A tryptophan directly ahead of the paired cysteines of a thioredoxin-like motif is the most distinctive residue of this site. The target is a TlpA family protein disulfide reductase from Gammaproteobacteria, possibly one domain of it, and the binder is a 63-residue minibinder. All structures and binding effects described here are inferred by computation, not measured.

Target sequence: MRRFKTRLSLVAKTLGLLLIALGTVKADQLPSALKSFEGRIVYVDFWASWCSPCRRAVPWLNAMQRKYGNSAFTIVGVNLDEDRNAANAFLGEHAVAYPVVFDPSGELARYFEIKGMPSTIILDTAGKELARHVGFFTDKTDHYEKTIQAVLAAQ

Starting binder: QLTMFERFKRFYKREYRRNGGRISAKTLLQRFADDEDDDELEKYFAELYLFARDNFDDFDFDD

The two are predicted to dock like this:
């Protein structure tokens, strides 16, 4: 019994060290939930169905996906709703026309340290954060688009 | 002078007792937003929502 517990404790310590090592490289890699977008610039929009200002961003995000979306760039909506039915109702009602990743556990939101909503993060082709902003203001949409253009031009 | 989180915790504790512990984090945050008169509230939406979810089942705000 004591030797078995000691060996299990040693294995647990080894696994803990591995997790620490993985944590030290997460700033340079896409989280697993975003890996299908690897190799593209990713414009991430964090939202929930109960978030009124998040709705205002949808027409503009659809337009940006239509204008810039290709093999090198994509909008990705990250949804924080616990209730998938609420998230799906929002997606249909507001005609969301870009990829959506569901984050009901909040793991992605915590990984990126998202505090407010809506929140935007722009990731490079390797998943490194290039820019972020909080909120969506219709009088700033030219600025938001210029940021997309600048990031694409730097490729 | 109470922080946004201190105001939210007091509101949640009151609403939780009032509703017999049967209130969702979504509903709680929506009610807090309706009751709160603070233009900066959107800056906390994700944090408050996730805080309520993490503490929903076994809630003691004094710990």
């Amino acid at each position: 019994m004591r030797r078995f517990k000691t060996r299990l404790s040693l294995v647990a310590k080894t696994l803990g060290l591995l997790l620490i090592a993985l944590g030290t490289v997460k700033a340079d890699q896409l989280p697993s939930a975003l890996k299908s977008f690897e190799g593209r610039i990713v414009y991430v929009d964090f939202w929930a169905s109960w978030c009124s200002p998040c709705r205002r961003a949808v027409p503009w995000l659809n337009a940006m996906q239509r204008k810039y979306g290709n093999s090198a760039f994509t909008i990705v909506g990250v949804n924080l709703d616990e209730d998938r039915n609420a998230a799906n109702a929002f997606l249909g009602e507001h005609a969301v026309a870009y990829p959506v990743v569901f984050d009901p556990s909040g793991e992605l939101a915590r990984y990126f340290e998202i505090k407010g909503m809506p929140s935007t993060i722009i990731l490079d082709t390797a998943g490194k954060e290039l820019a972020r902003h909080v909120g969506f203001f219709t009088d700033k949409t030219d600025h938001y688009e210029k940021t997309i253009q600048a990031v694409l031009a730097a490729q | 002078q109470l922080t946004m989180f201190e105001r939210f915790k007091r509101f949640y504790k009151r609403e939780y007792r009032r509703n017999g512990g049967r209130i969702s984090a979504k509903t709680l945050l929506q009610r807090f937003a309706d009751d709160e008169d603070d233009d900066e509230l959107e800056k906390y939406f994700a944090e408050l929502y996730l805080f309520a979810r993490d503490n929903f089942d076994d809630f003691d705000f004094d710990d």

Each trial applies its edits to the template, meaning the best design so far. The first template is the starting binder, which the model cannot place reliably on the target.

## Trial 1: K43R and D54L

Both edits lie in the binder's third helix, where neither old residue has assignable contacts. K43R keeps a positive charge, while D54L replaces an acid with a hydrophobic side chain. Predicted affinity for the variant goes down. Its placement is also uncertain, so contacts cannot explain the decline, and the template stands.

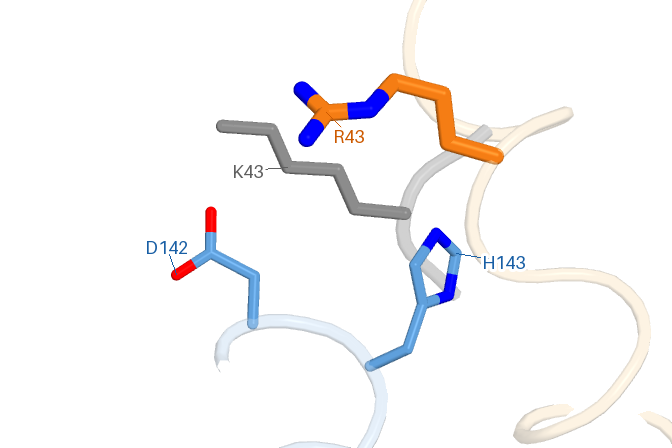
K43R near target D142 and H143, with the old binder overlaid on the new pose; close-ups show old side chains in gray, new ones in orange and target residues in blue. The close-ups each come from a single predicted structure, whose polar contacts are dashed; the text counts only contacts that most of the models share.

## Trial 2: E47R and R53K

E47R reverses a charge in the third helix, and R53K exchanges one base for another further along it. Neither old residue has a known partner. With these edits, the binder likely ranks below the template. No dependable binding mode emerges, and the pair is dropped.

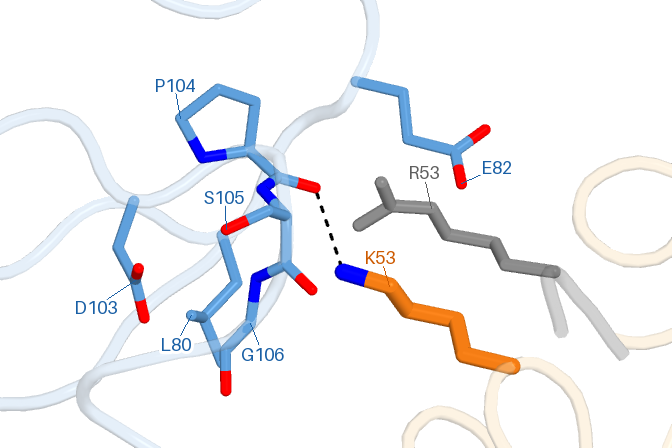
R53K with target L80, E82 and the stretch from D103 to G106.

## Trial 3: E42P and D54F

Two third-helix acids without established contacts become proline and phenylalanine. By the model's reckoning, the variant is a weaker binder than the template. Its position remains unresolved. Proline lacks a backbone NH and can disturb a helix, but its effect is inseparable from that of D54F. Neither edit is kept.

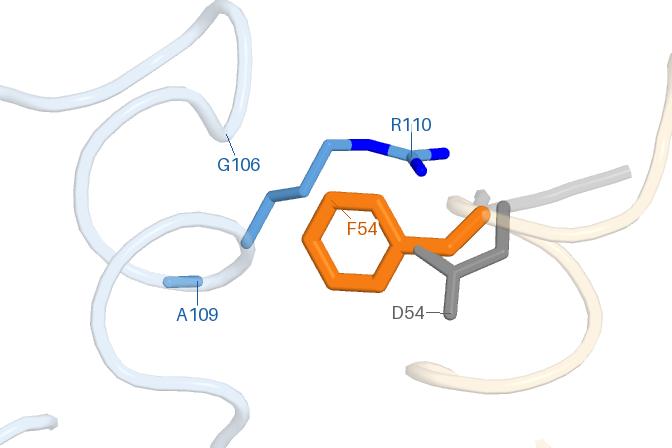
D54F near target G106, A109 and R110, with the old binder overlaid on the new pose.

## Trial 4: Y44H and R53K

Y44H puts a smaller, more polar ring in the third helix, and R53K shortens a basic side chain there. The contacts of both old residues are unknown. Relative to the template, the pair is likely about neutral for binding. The variant still lacks a trustworthy placement, and the template is unchanged.

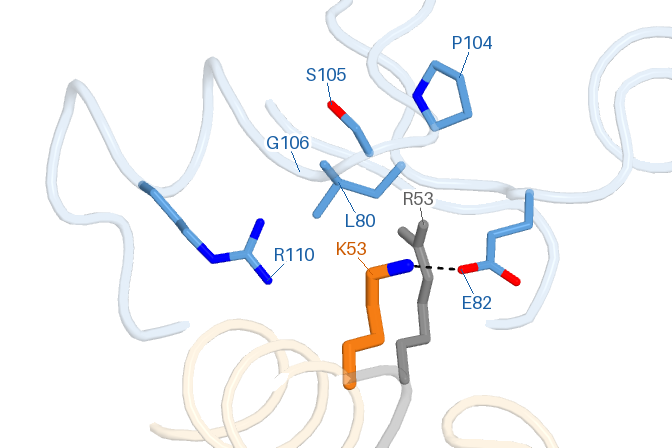
R53K with target L80, E82, P104, S105, G106 and R110.

## Trial 5: Q30I and D54N

Q30I makes a second-helix position hydrophobic, and D54N removes a third-helix charge with little change of shape. Neither old residue has a defined partner. Carrying both edits, the binder is expected to attach less firmly, and they are discarded. No reliable contacts appear. All three variants lacking binder D54 fare worse, which hints that the acid is useful, although each carries a second edit.

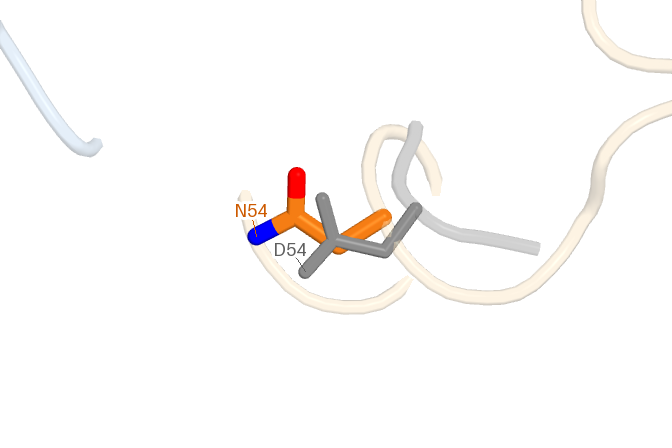
D54N, with the old binder overlaid on the new pose and no target residue close enough to draw.

## Trial 6: F56R

This edit replaces an aromatic loop residue just past the third helix, so far without assignable contacts, with arginine. Introduced into the template, F56R tightens predicted binding. The model now places the binder with confidence, and binder R56 forms a salt bridge with target E82. A long, positive side chain suits this acidic loop residue, and the pairing plausibly helps fix the binder's orientation. The variant becomes the template.

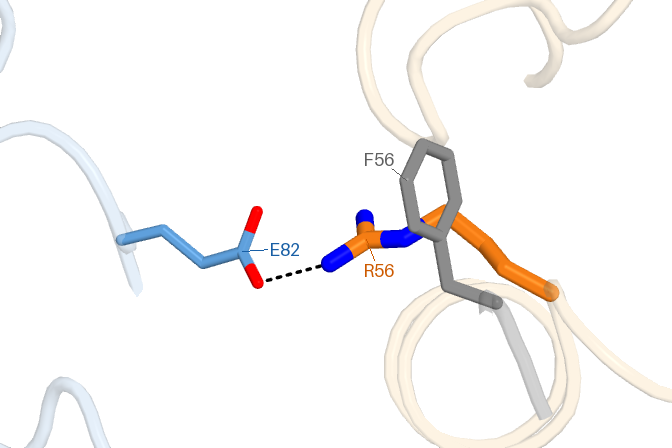
F56R with target E82.

## Trial 7: R18E and K26A

Binder R18, in the first helix, has no persistent contact with the target, whereas K26, in the second, rests against target W50. The edits reverse the first charge and remove the second. Predicted affinity for the variant goes up.

E18 also lacks a steady partner, and A26 still meets W50, while binder A46 loses its contact with target M117. Alanine favors helices and may offer the tryptophan a compact nonpolar surface, but neither edit is tested alone. Both are carried forward.

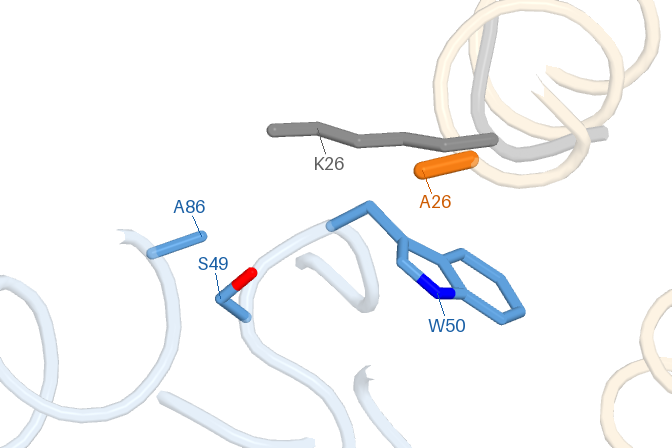
K26A with target S49, W50 and A86.

## Trial 8: D39P and R53K

Binder D39 lies in the loop before the third helix and has no lasting target contact. Binder R53 lies against target E82 and S105, forms a salt bridge with E82, and hydrogen bonds to the backbone of P104 and S105. With D39P and R53K, the binder likely ranks above the template.

P39 makes no steady contact either. K53 keeps the contact with E82 and the bond to P104, but loses the salt bridge and both interactions with S105, so the contacts do not explain the gain. Proline may stiffen the loop, although this is untested. Both edits enter the template.

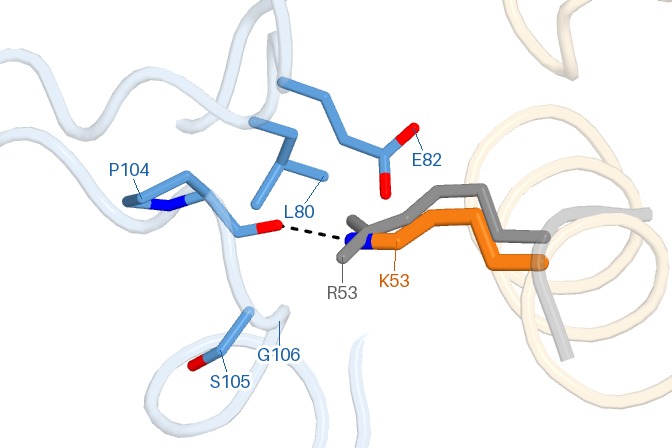
R53K with target L80, E82, P104, S105 and G106.

## Trial 9: Y44H

Binder Y44, in the third helix, only grazes target K115 and G116, and here it alone becomes histidine. By the model's reckoning, the variant is a much weaker binder than the template.

H44 brushes the same residues, so the contacts give no explanation. The tyrosine may instead support the binder's own fold in this binding mode. That would fit the absence of a net penalty in trial 4, where the template had no reliable placement to lose. Y44 stays.

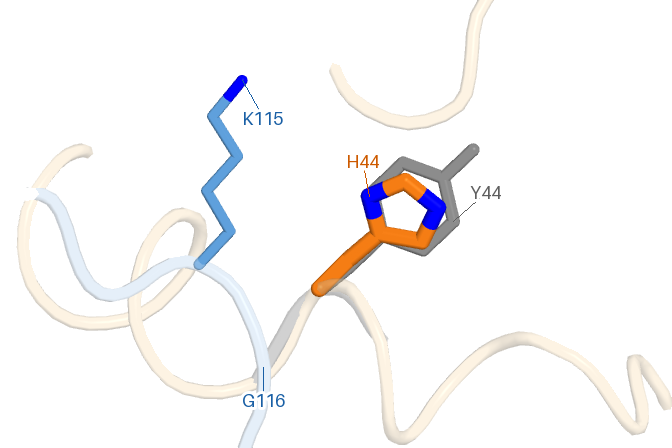
Y44H with target K115 and G116.

## Trial 10: A26R and K43Q

Binder A26 touches target W50, and binder K43 shares a main-chain hydrogen bond with target G116. The edits put a long base at the first position and remove the charge at the second. Relative to the template, the pair is likely very detrimental to binding.

R26 still touches W50, and Q43 keeps the bond while adding contact with target V134. However, binder F45 loses contact with target C51. A bulky residue at position 26 may shift the binder around the tryptophan, consistent with trial 7, but K43Q could also be responsible. The template is retained.

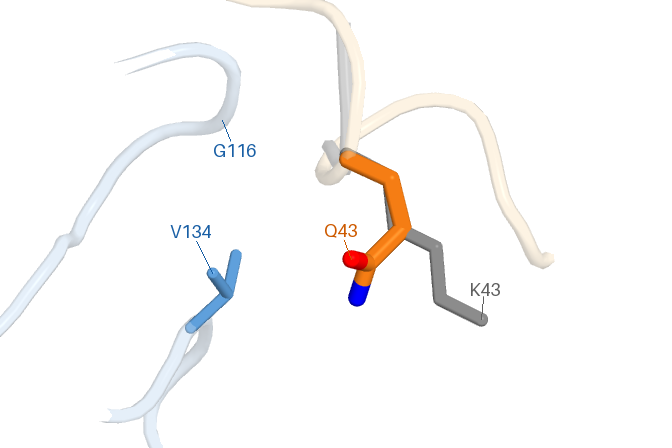
K43Q with target G116 and V134.

## Trial 11: F45M and K53L

Binder F45, in the third helix, nestles among target W50, C51, P53 and M117. Binder K53 touches target E82 and hydrogen bonds to the P104 backbone. Carrying F45M and K53L, the binder is expected to attach less firmly.

M45 reaches only W50 and M117, L53 touches E82 without bonding to P104, and binder Q30 loses contact with W50. A flexible methionine probably fills this nonpolar patch less well than a ring, and a leucine side chain cannot donate a hydrogen bond. Either loss could matter, and both edits are rejected.

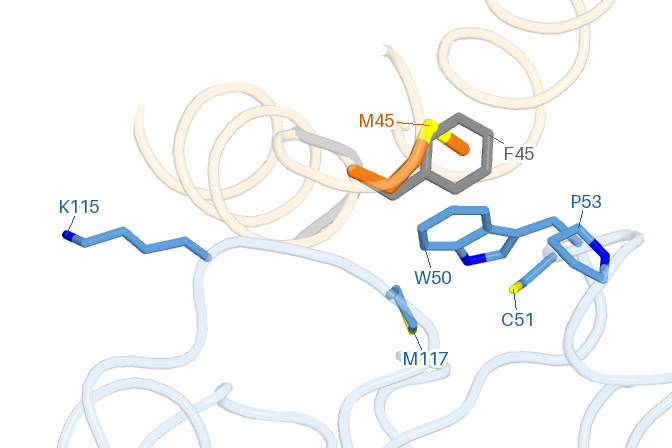
F45M with target W50, C51, P53, K115 and M117.

## Trial 12: E42D and K53F

Binder E42 lies against target P53 and shares a main-chain hydrogen bond with M117, while binder K53 engages target E82 and the P104 backbone. One edit shortens the acid and the other makes the base aromatic. Introduced into the template, they sharply loosen predicted binding.

D42 keeps the contacts of E42. F53 touches E82 and S105 but lacks the bond to P104. As in trial 11, a hydrophobic residue seems a poor match for this polar region, though aspartate's lower helix propensity may contribute. Neither edit is kept.

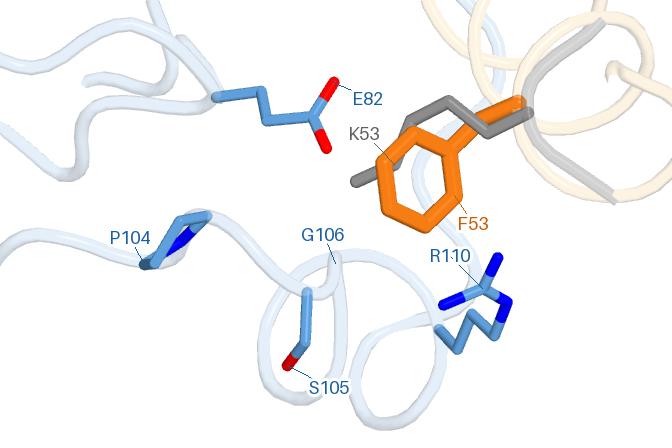
K53F with target E82, P104, S105, G106 and R110.

## Trial 13: E18R and K53R

These edits restore two starting residues. Binder E18 has no steady partner, and binder K53 meets target E82 and the P104 backbone. Predicted affinity for the variant stays about the same.

R18 forms no lasting contact, while R53 regains the salt bridge with E82 and the bond to the S105 backbone. Unless the edits cancel, either base serves at position 53, and the added bonds bring no evident benefit. This points indirectly to K26A and D39P as the sources of the earlier gains. The template keeps E18 and K53.

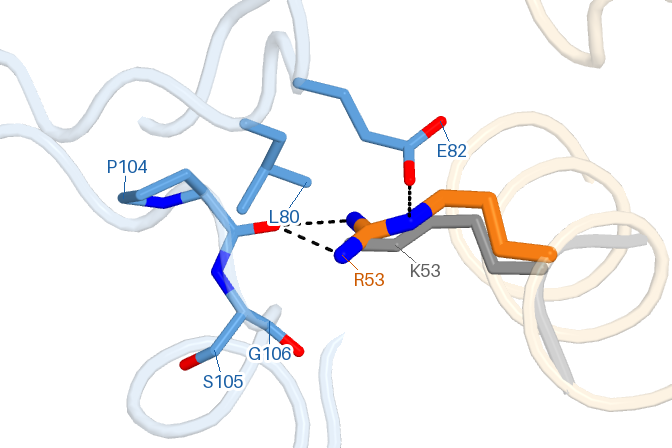
K53R with target L80, E82, P104, S105 and G106.

## Trial 14: R31L

Binder R31, in the second helix, has no consistent contact with the target. With R31L, the binder likely ranks far below the template. L31 has no such contact either, so the interface does not account for the result. The arginine may stabilize the binder itself, perhaps by pairing with its many acidic residues, and it is retained.

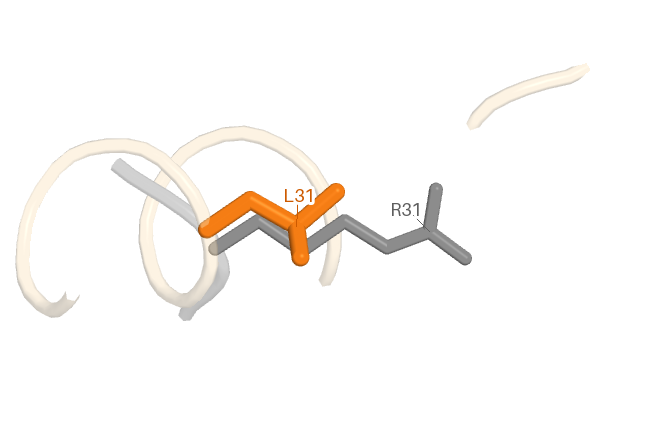
R31L, with no target residue close enough to draw.

## Trial 15: E42R and L50H

Binder E42 touches target P53 and bonds to the M117 backbone, and binder L50, also in the third helix, leans on target R110. The edits reverse a charge and replace leucine with a polar ring. By the model's reckoning, the variant is a far weaker binder than the template.

The binder can no longer be placed reliably, so no new contacts can be assigned. Histidine may suit the aliphatic stem of R110 poorly, or arginine may be unwelcome at position 42. Both edits are dropped.

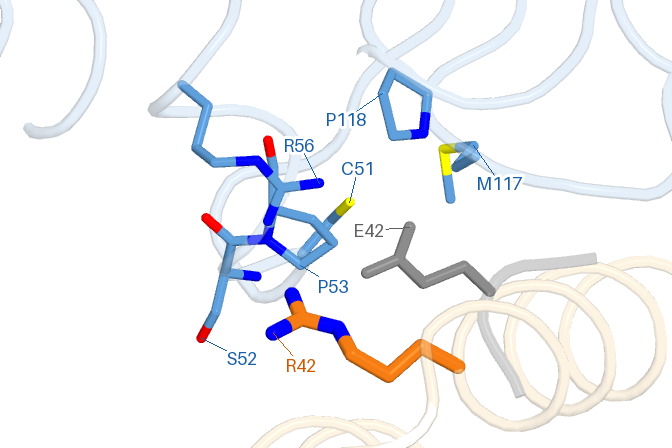
E42R near target C51, S52, P53, R56, M117 and P118, with the variant overlaid on the earlier design's pose.

## Trial 16: F5M and E42F

Binder F5, in the first helix, has no regular target contact, while binder E42 meets target P53 and the M117 backbone. The edits exchange one nonpolar residue for another and turn the acid into an aromatic. Relative to the template, the pair is likely beneficial for binding.

M5 makes no steady contact. F42 keeps the main-chain bond and trades P53 for target V134, G135 and F137, while binder A46 regains contact with M117. Covering this hydrophobic patch with a ring is a plausible source of the gain, although F5M may contribute. Both edits are carried forward.

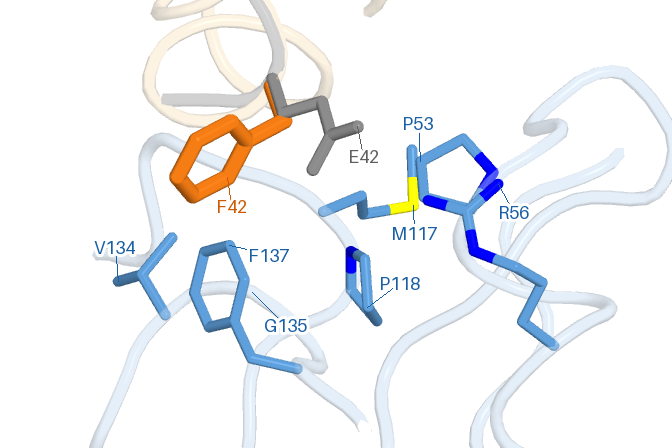
E42F with target P53, R56, M117, P118, V134, G135 and F137.

## Trial 17: F42E and F45M

Binder F42 covers target V134, G135 and F137, and binder F45 sits among target W50, C51, P53 and M117. Their main chains bond to M117 and K115, respectively. Carrying F42E and F45M, the binder is expected to attach less firmly.

Both main-chain bonds survive, but E42 leaves the hydrophobic patch and M45 rests only on W50. A new salt bridge between binder K53 and target E82 does not make up the difference. The result suggests that nonpolar coverage matters, without separating the two rings. The template stands.

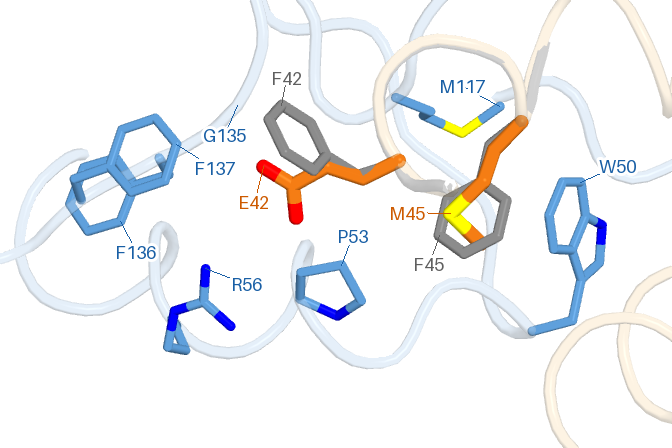
F42E and F45M with target W50, P53, R56, M117, G135, F136 and F137.

## The final design

The best design overall comes from trial 16 and carries F5M, R18E, K26A, D39P, E42F, R53K and F56R. Its predicted binding is far better than that of the starting binder, and its interface is modelled with confidence.

Final sequence: QLTMMERFKRFYKREYRENGGRISAATLLQRFADDEDDPELFKYFAELYLFAKDNRDDFDFDD

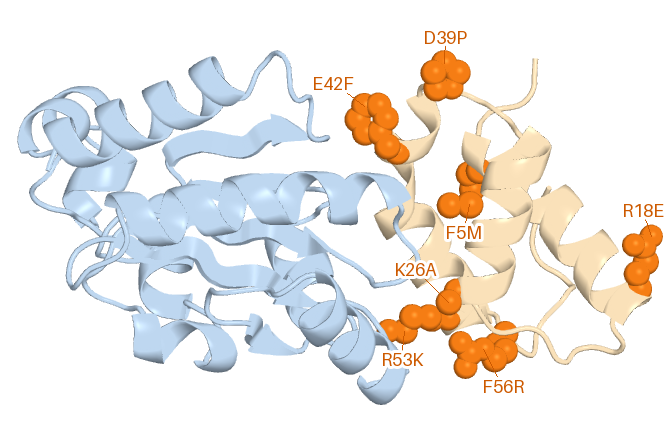
The whole final complex, with the target in pale blue, the binder in pale orange and side chains that differ from the start as orange spheres.

## What the target wants

The predictions favor a binder whose third helix carries most of the interface, with main-chain hydrogen bonds from positions 42, 43 and 45 to 47 to the target's K115 to M117 loop. They favor aromatic rings at position 42, against target V134, G135 and F137, and at position 45, against target W50, C51, P53 and M117. Binder A26, L29, Q30 and Y49 also surround W50, with a small residue apparently preferred at 26. Y49 additionally bonds to the backbone of target L80 and E82.

At the polar end, the predictions favor arginine at binder position 56 to pair with target E82, and lysine or arginine at 53 to reach the P104 backbone. Binder L50 and D54 meet target R110 through nonpolar contact and a salt bridge, respectively.

Hydrophobic residues at 53, methionine at 45 and loss of the acid at 54 all accompany weaker predicted binding, though only in paired edits. The clearest changes to avoid are Y44H and R31L, each of which causes a large predicted loss on its own at a position with little or no target contact.